# Side-chain swaps in a minibinder against a Nocardia TetR-family protein

The target is a putative TetR-family transcriptional regulator from Nocardia, possibly one domain of it.

Target sequence: MGADSGAERRVYAGLTMQQRVERRRAALVDAAIVVVAEQGWRQLTVERICESAGLIRRYFYESFADLDALTVAVIDTLAEQLLTLVVRNDLTAPRAELIHTMVDEVVNYGVEHPNNVRVLFGEMAATDAAAQRRRAAIGRIVQVLASDGRTIHHVDDPTIDLTASLLVNGSIATLLDWLDGTIAMTQRQFIDDMAALWLRTTDNAIARFDEAS

Starting binder: GRREDLRELLRLAQRAFRAIDDEAPEEVAFARVDEIERFMRDHPDFFAANPHLHRLLDASIHKLRILVEIQARSGDVDLSWFLRFIDAVARLAQ

Backbone model:
Amino acid sequence: MGADSGAERRVYAGLTMQQRVERRRAALVDAAIVVVAEQGWRQLTVERICESAGLIRRYFYESFADLDALTVAVIDTLAEQLLTLVVRNDLTAPRAELIHTMVDEVVNYGVEHPNNVRVLFGEMAATDAAAQRRRAAIGRIVQVLASDGRTIHHVDDPTIDLTASLLVNGSIATLLDWLDGTIAMTQRQFIDDMAALWLRTTDNAIARFDEAS
Amino acid sequence: GRREDLRELLRLAQRAFRAIDDEAPEEVAFARVDEIERFMRDHPDFFAANPHLHRLLDASIHKLRILVEIQARSGDVDLSWFLRFIDAVARLAQ
């Protein structure tokens, strides 16, 4: 009997079968984030995820073929939260203000959700698929910022891509170090100094084009 | 002329904003963004005369497509930056 299946066409509390499937999928992703944050990537198992979500094992396979598929979904979910902070950069604002606002929002996100940052960017990705997906997510963030840079500075040169890649990857590493206490700064000092580094580095990158004939 | 082109751009941008803000189906939201791209292709002289607007709109379209993808999976997106673009176009169209 398929009574426990999300494939049943029953509507409950105003939700369609498809909406119930989507809610179970989200619950599994959220549960996986909790398991990784508390116990690490090596402790991530279908069993622990289902226990944490309060769902039977069949519902895991309703949404995910295997643990790798769920891991990709976890990374996508967390990366998209960061991507929304970058995508909303106001290109009509003064550049120093734009940079400071973006850094402020990303650092505040890290303070409010430190385990999300550690799950997404921590040293030990669980699988090759997870590592590849993380790299792709970082690439999307870099691409948006490089596009913003081309718009702001009227420069279409690989130096924009280099600079965006350096700043994003460097900022990820330093944010993790700061959250772990390796860099002894207050939150305000970290935000202000990081934003200043972004501004000076981007200034330096565009100055090269003023010196070229 | 230029004022008419700005008003049409404003209308198309507002349409895209509403589709995404109202959580219209993904294909509808993409169609509204496609309308803006089509407008850009159909009005090359206007955008050649307004290169800063052209660059801002290119960047905005790229960002809108990313947000439509994210909204389809997670539902909630922030369009405040695009509202500021719309407001700027509205001021120019007056």

All structures and binding outcomes described here are computed, and none has been measured.

## Step 1: D to P at position 78, W to Y at position 81

With these two binder swaps, the design ranks far worse than its parent, the starting sequence. In the parent, loop residue D78 forms a salt bridge with target R88, while W81 on helix 5 rests against the same arginine. The variant cannot be placed reliably on the target. Lost charge, a stiffer loop or a smaller ring could each be responsible.

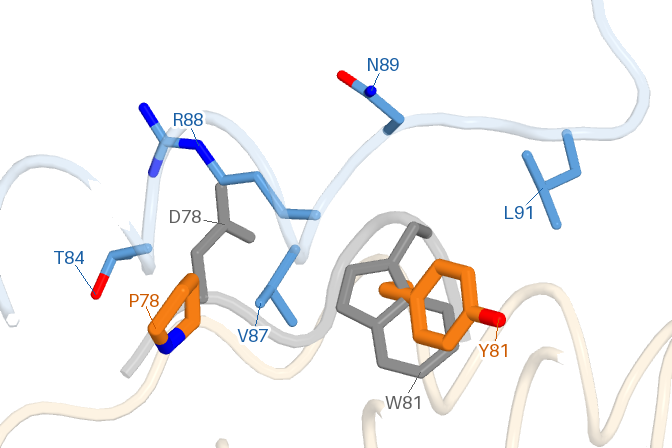
D to P at position 78 and W to Y at position 81 near target V87 and R88, with old side chains gray, new ones orange and target residues blue. These views use one predicted model apiece and draw its polar contacts as dashes; the text follows the consensus of the predictions, so the two can differ.

## Step 2: R to K at position 84

The swap scores about level with the parent and is not kept. On helix 5, lysine preserves arginine's salt bridge to target D90 but makes less close contact with it, and binder I70 loses touch with target L83. The positive charge seems to be what counts here.

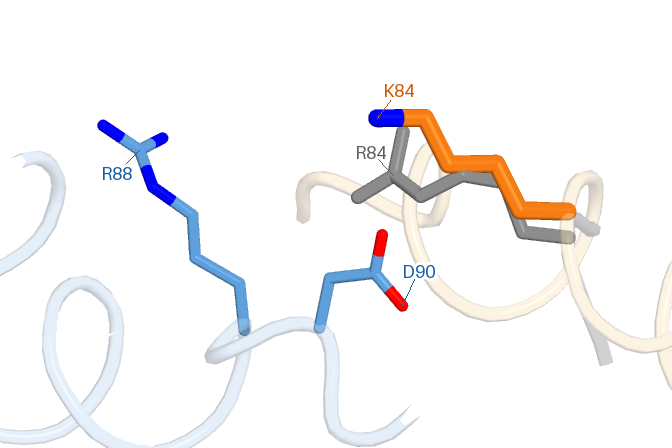
R to K at position 84, beside target R88 and D90.

## Step 3: R to F at position 55

This variant is predicted to bind more weakly, so the parent stays. R55, on helix 4, lies against target H154 and hydrogen-bonds to it. Phenylalanine touches target T151 and H154 but cannot supply that bond. Binder H52 gains its own hydrogen bond to H154, which apparently does not make up for losing a polar side chain at 55.

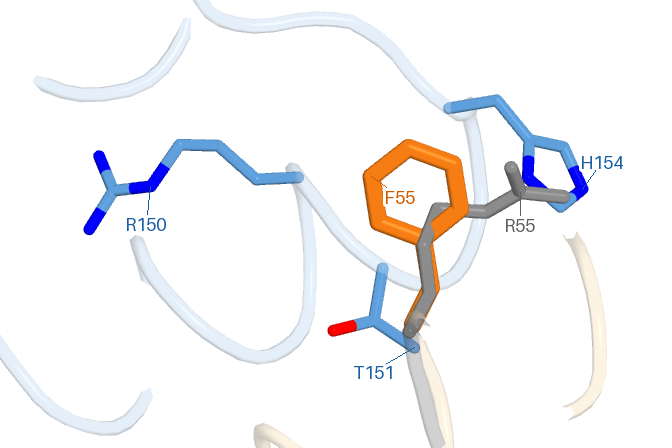
R to F at position 55, with target R150, T151 and H154.

## Step 4: I to K at position 70

The swap comes out far behind in the prediction. I70, on helix 4, nestles against target E80, L83 and T84, whereas the lysine variant has no dependable binding geometry. Although lysine could in principle pair with E80, the site probably needs a compact nonpolar group and penalizes burying a charge.

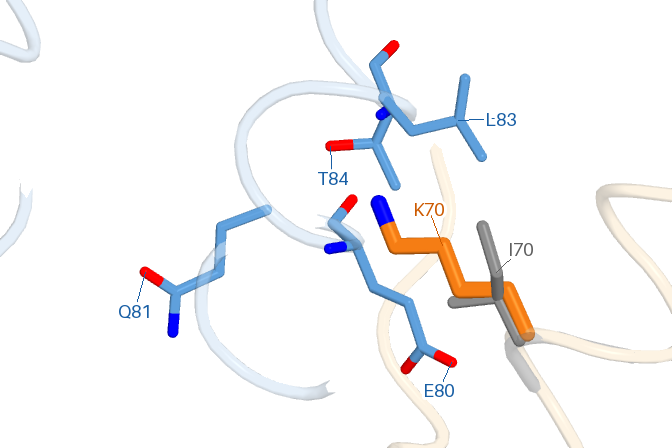
I to K at position 70, overlaid on the parent's pose near target E80, L83 and T84.

## Step 5: R to W at position 73, D to H at position 78

The pair scores far below the parent. Binder R73, on helix 4, forms a salt bridge with target E80, as binder D78 does with target R88. Removing R73 might ease repulsion from nearby target R140, but both bridging charges go and the variant's placement becomes uncertain. Neither swap can be blamed alone.

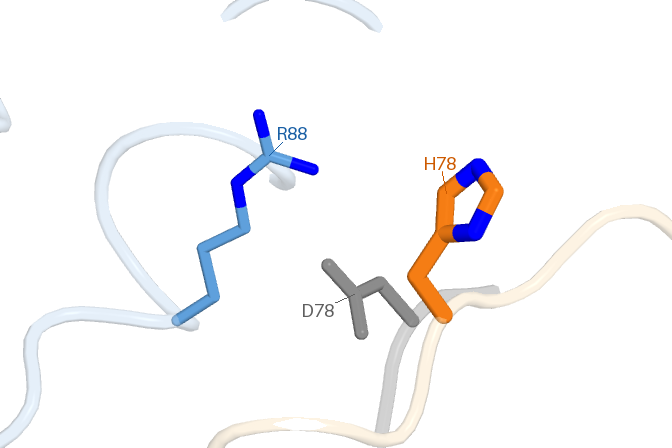
D to H at position 78, overlaid on the parent's pose beside target R88.

## Step 6: L to W at position 56, L to T at position 57

This design ranks better and becomes the parent. On helix 4, L56 touches target L91, while the larger tryptophan lies against target T92 and T151. Position 57 makes no lasting target contact before or after. Elsewhere, binder H52 gains contact with target T151 and H154, including a hydrogen bond to the latter. Binder K63 loses its hydrogen bond to the backbone of target N89, and binder I70 its contact with target L83.

The broad indole ring plausibly helps by spanning a target loop and helix, though its effect is not separated from that of T57.

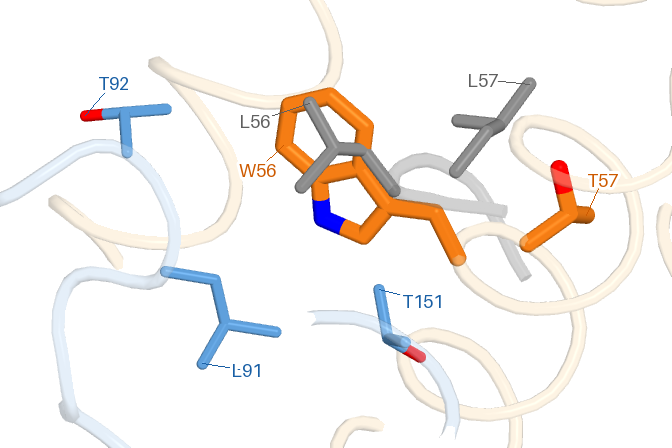
L to W at position 56 and L to T at position 57, with target L91, T92 and T151.

## Step 7: L to R at position 67, E to Q at position 69

Predicted binding is far weaker than for the new parent. On helix 4, L67 makes a hydrophobic contact with target V87, and E69 pairs with target R140. The variant yields no trustworthy arrangement to inspect, but a charge beside valine and the loss of the arginine's acidic partner could both be costly.

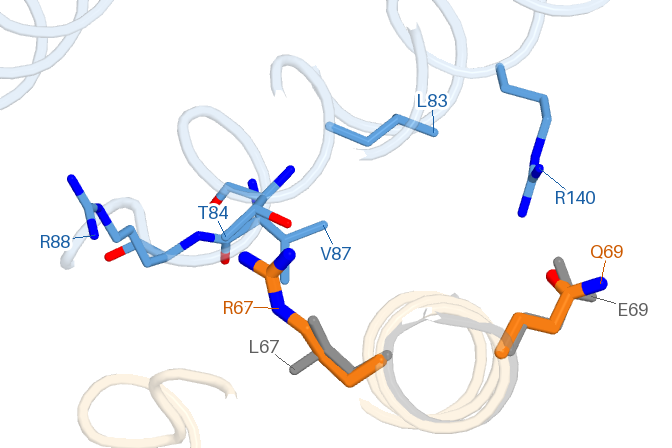
L to R at position 67 and E to Q at position 69, overlaid on the parent's pose near target V87 and R140.

## Step 8: D to R at position 78

The swap ranks far worse. It replaces the loop's acidic partner for target R88 with another positive charge, and the binder no longer docks convincingly. Repulsion may add to the cost of the missing salt bridge.

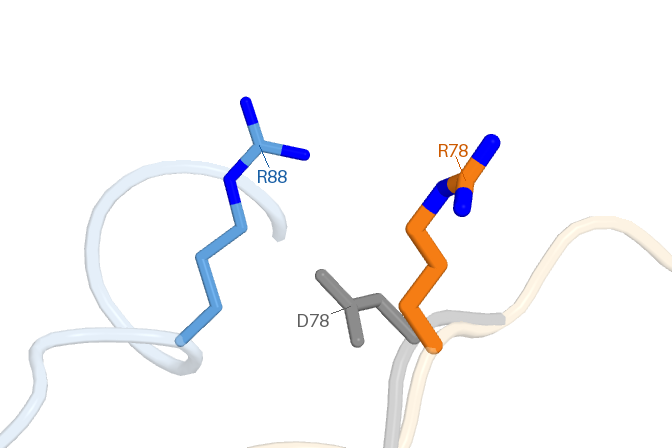
D to R at position 78, superposed on the parent's pose beside target R88.

## Step 9: A to N at position 59, D to Q at position 78

Together these swaps fall far behind the parent in the prediction. The small A59, on helix 4, sits against target S147, where asparagine may be too bulky. Glutamine at 78 remains polar but offers target R88 no charge. With the complex poorly defined, either explanation or both could hold.

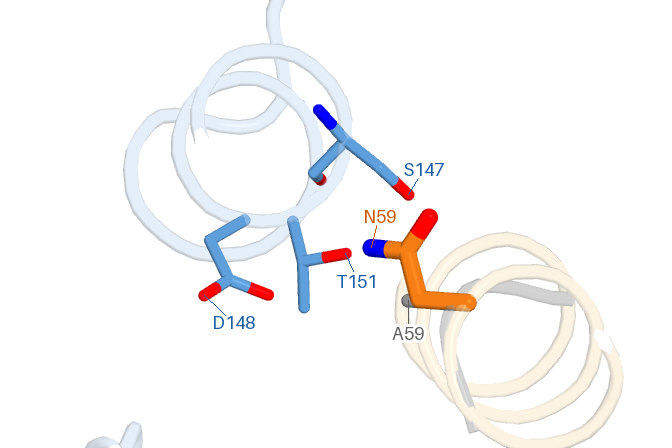
A to N at position 59, superposed on the parent's pose near target S147, D148 and T151.

## Step 10: D to L at position 78

Leucine scores far below the parent. It is branched like aspartate but cannot form the salt bridge to target R88, and no clear binding mode emerges. Every replacement tried here removes the negative charge, which suggests a shared cause, although aspartate may also help shape the loop.

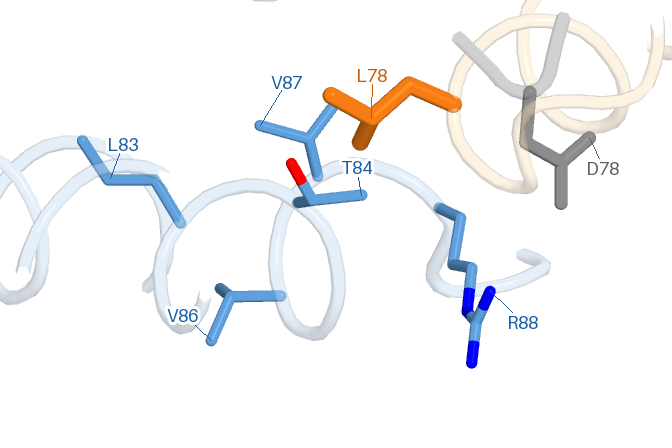
D to L at position 78, superposed on the parent's pose near target T84, V87 and R88.

## Step 11: H to R at position 54

The variant is predicted to bind more tightly and is carried forward. H54, on helix 4, has no consistent partner on the target, whereas arginine forms a salt bridge with D156 in a target loop. Its greater reach and dependable charge probably explain the gain. Binder R73 also settles against target E80, and binder R84 against target T92.

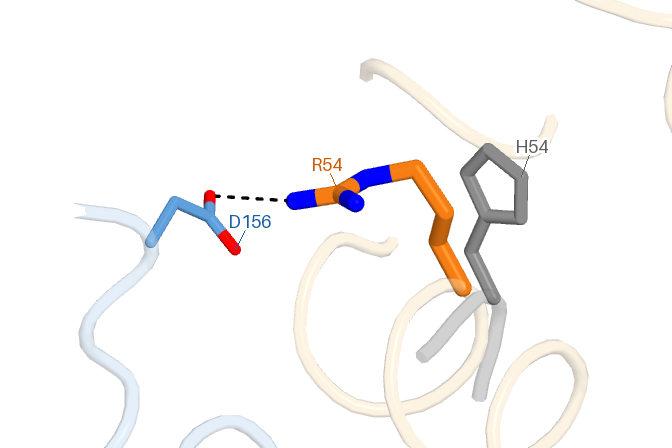
H to R at position 54, with target D156.

## Step 12: H to L at position 62

This swap comes out ahead in the prediction and joins the parent. Both side chains, on helix 4, touch target Q143 and V144. Meanwhile binder I66 loses contact with target V87, and binder R84 with target T92, so the contacts do not explain the improvement. Leucine may simply suit the valine better and cost less to remove from water.

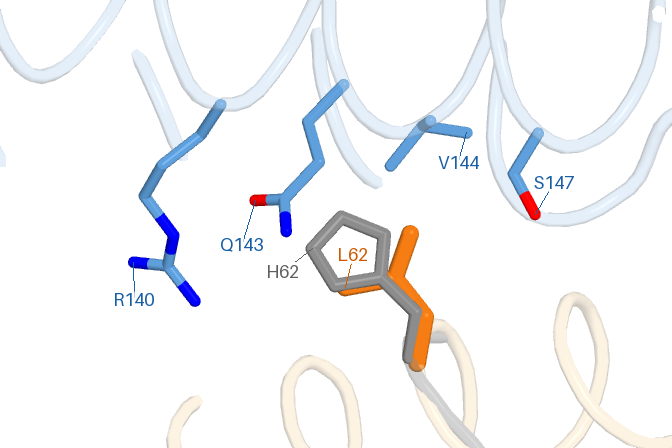
H to L at position 62, near target Q143 and V144.

## Step 13: E to I at position 69

The design ranks far worse than its parent. The salt bridge from helix 4 to target R140 disappears, and the binder sits differently, with I69 against target E80. Together with step 7, this suggests that the acid at 69 helps fix the binder's orientation.

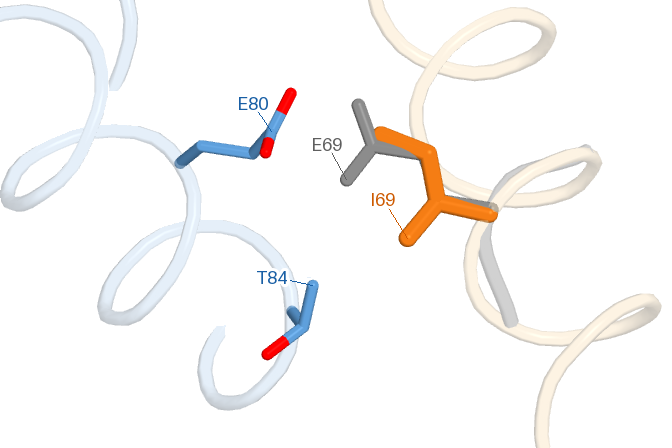
E to I at position 69 near target E80 and T84, with the parent binder overlaid on the new pose.

## Step 14: R to H at position 55

Predicted binding is essentially unchanged, and the parent keeps arginine. In this parent, R55 touches target R150, T151 and H154, shares a backbone hydrogen bond with T151 and forms a salt bridge with target D156. Histidine retains these interactions, except that the bridge becomes a simple contact. Set beside phenylalanine, tried in an earlier parent, this hints that polarity matters more than a full charge.

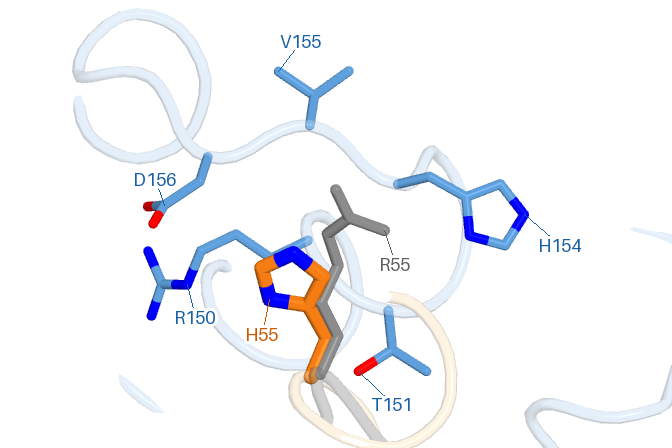
R to H at position 55, with target R150, T151, H154 and D156.

## Step 15: R to K at position 84

In the current parent, this swap again ranks about the same and is not adopted. Lysine keeps both the close contact and the salt bridge with target D90, and also touches target T92. Either basic residue appears adequate.

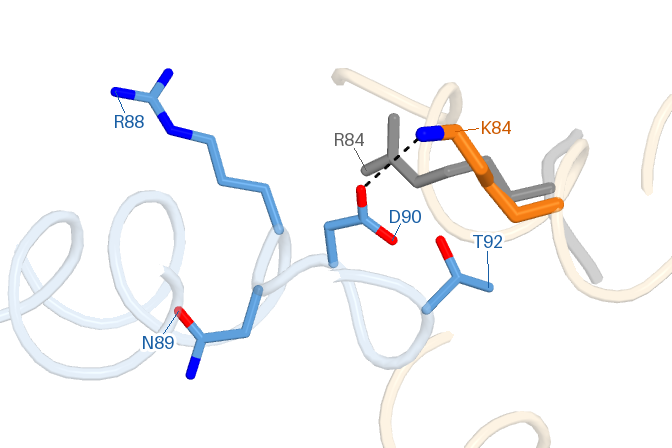
R to K at position 84, near target D90 and T92.

## What the target wants from a binder

The best design is that of step 12, which carries R54, W56, T57 and L62. It ranks far better than the start, and its interface is predicted with confidence.

Final binder: GRREDLRELLRLAQRAFRAIDDEAPEEVAFARVDEIERFMRDHPDFFAANPHLRRWTDASILKLRILVEIQARSGDVDLSWFLRFIDAVARLAQ

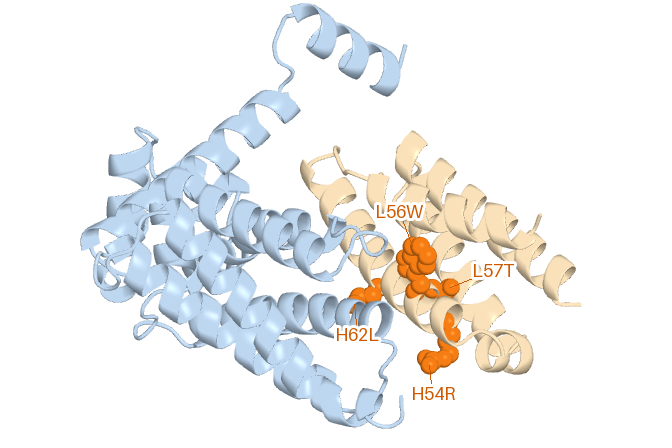
The final complex, with the target pale blue, the binder pale orange and side chains that differ from the start as orange spheres.

The predictions favor an interface carried mainly by binder helix 4, with a nonpolar strip of A59, L62, I66, L67 and I70 against the target's helices. Large aromatic residues flank it, with W56 (tested only alongside T57) against target T92 and T151, and W81 of helix 5 against target V87 and R88. Near target H154, polar side chains are preferred, namely binder H52 and either arginine or histidine at 55.

They also favor complementary charges. Binder R54, K63, R73 and a basic residue at 84 meet target D156, D148, E80 and D90 respectively, while binder E69 meets target R140. Aspartate is favored at binder position 78 as well: although its bridge to target R88 is not among the final model's contacts, every variant lacking it ranks far worse.

The clearest things to avoid, judging from single swaps, are losing the acid at 69 or 78, placing lysine at 70 and, less severely, placing phenylalanine at 55. The evidence against changing 59, 67, 73 and 81 is weaker, because each is altered only alongside one of those two acids.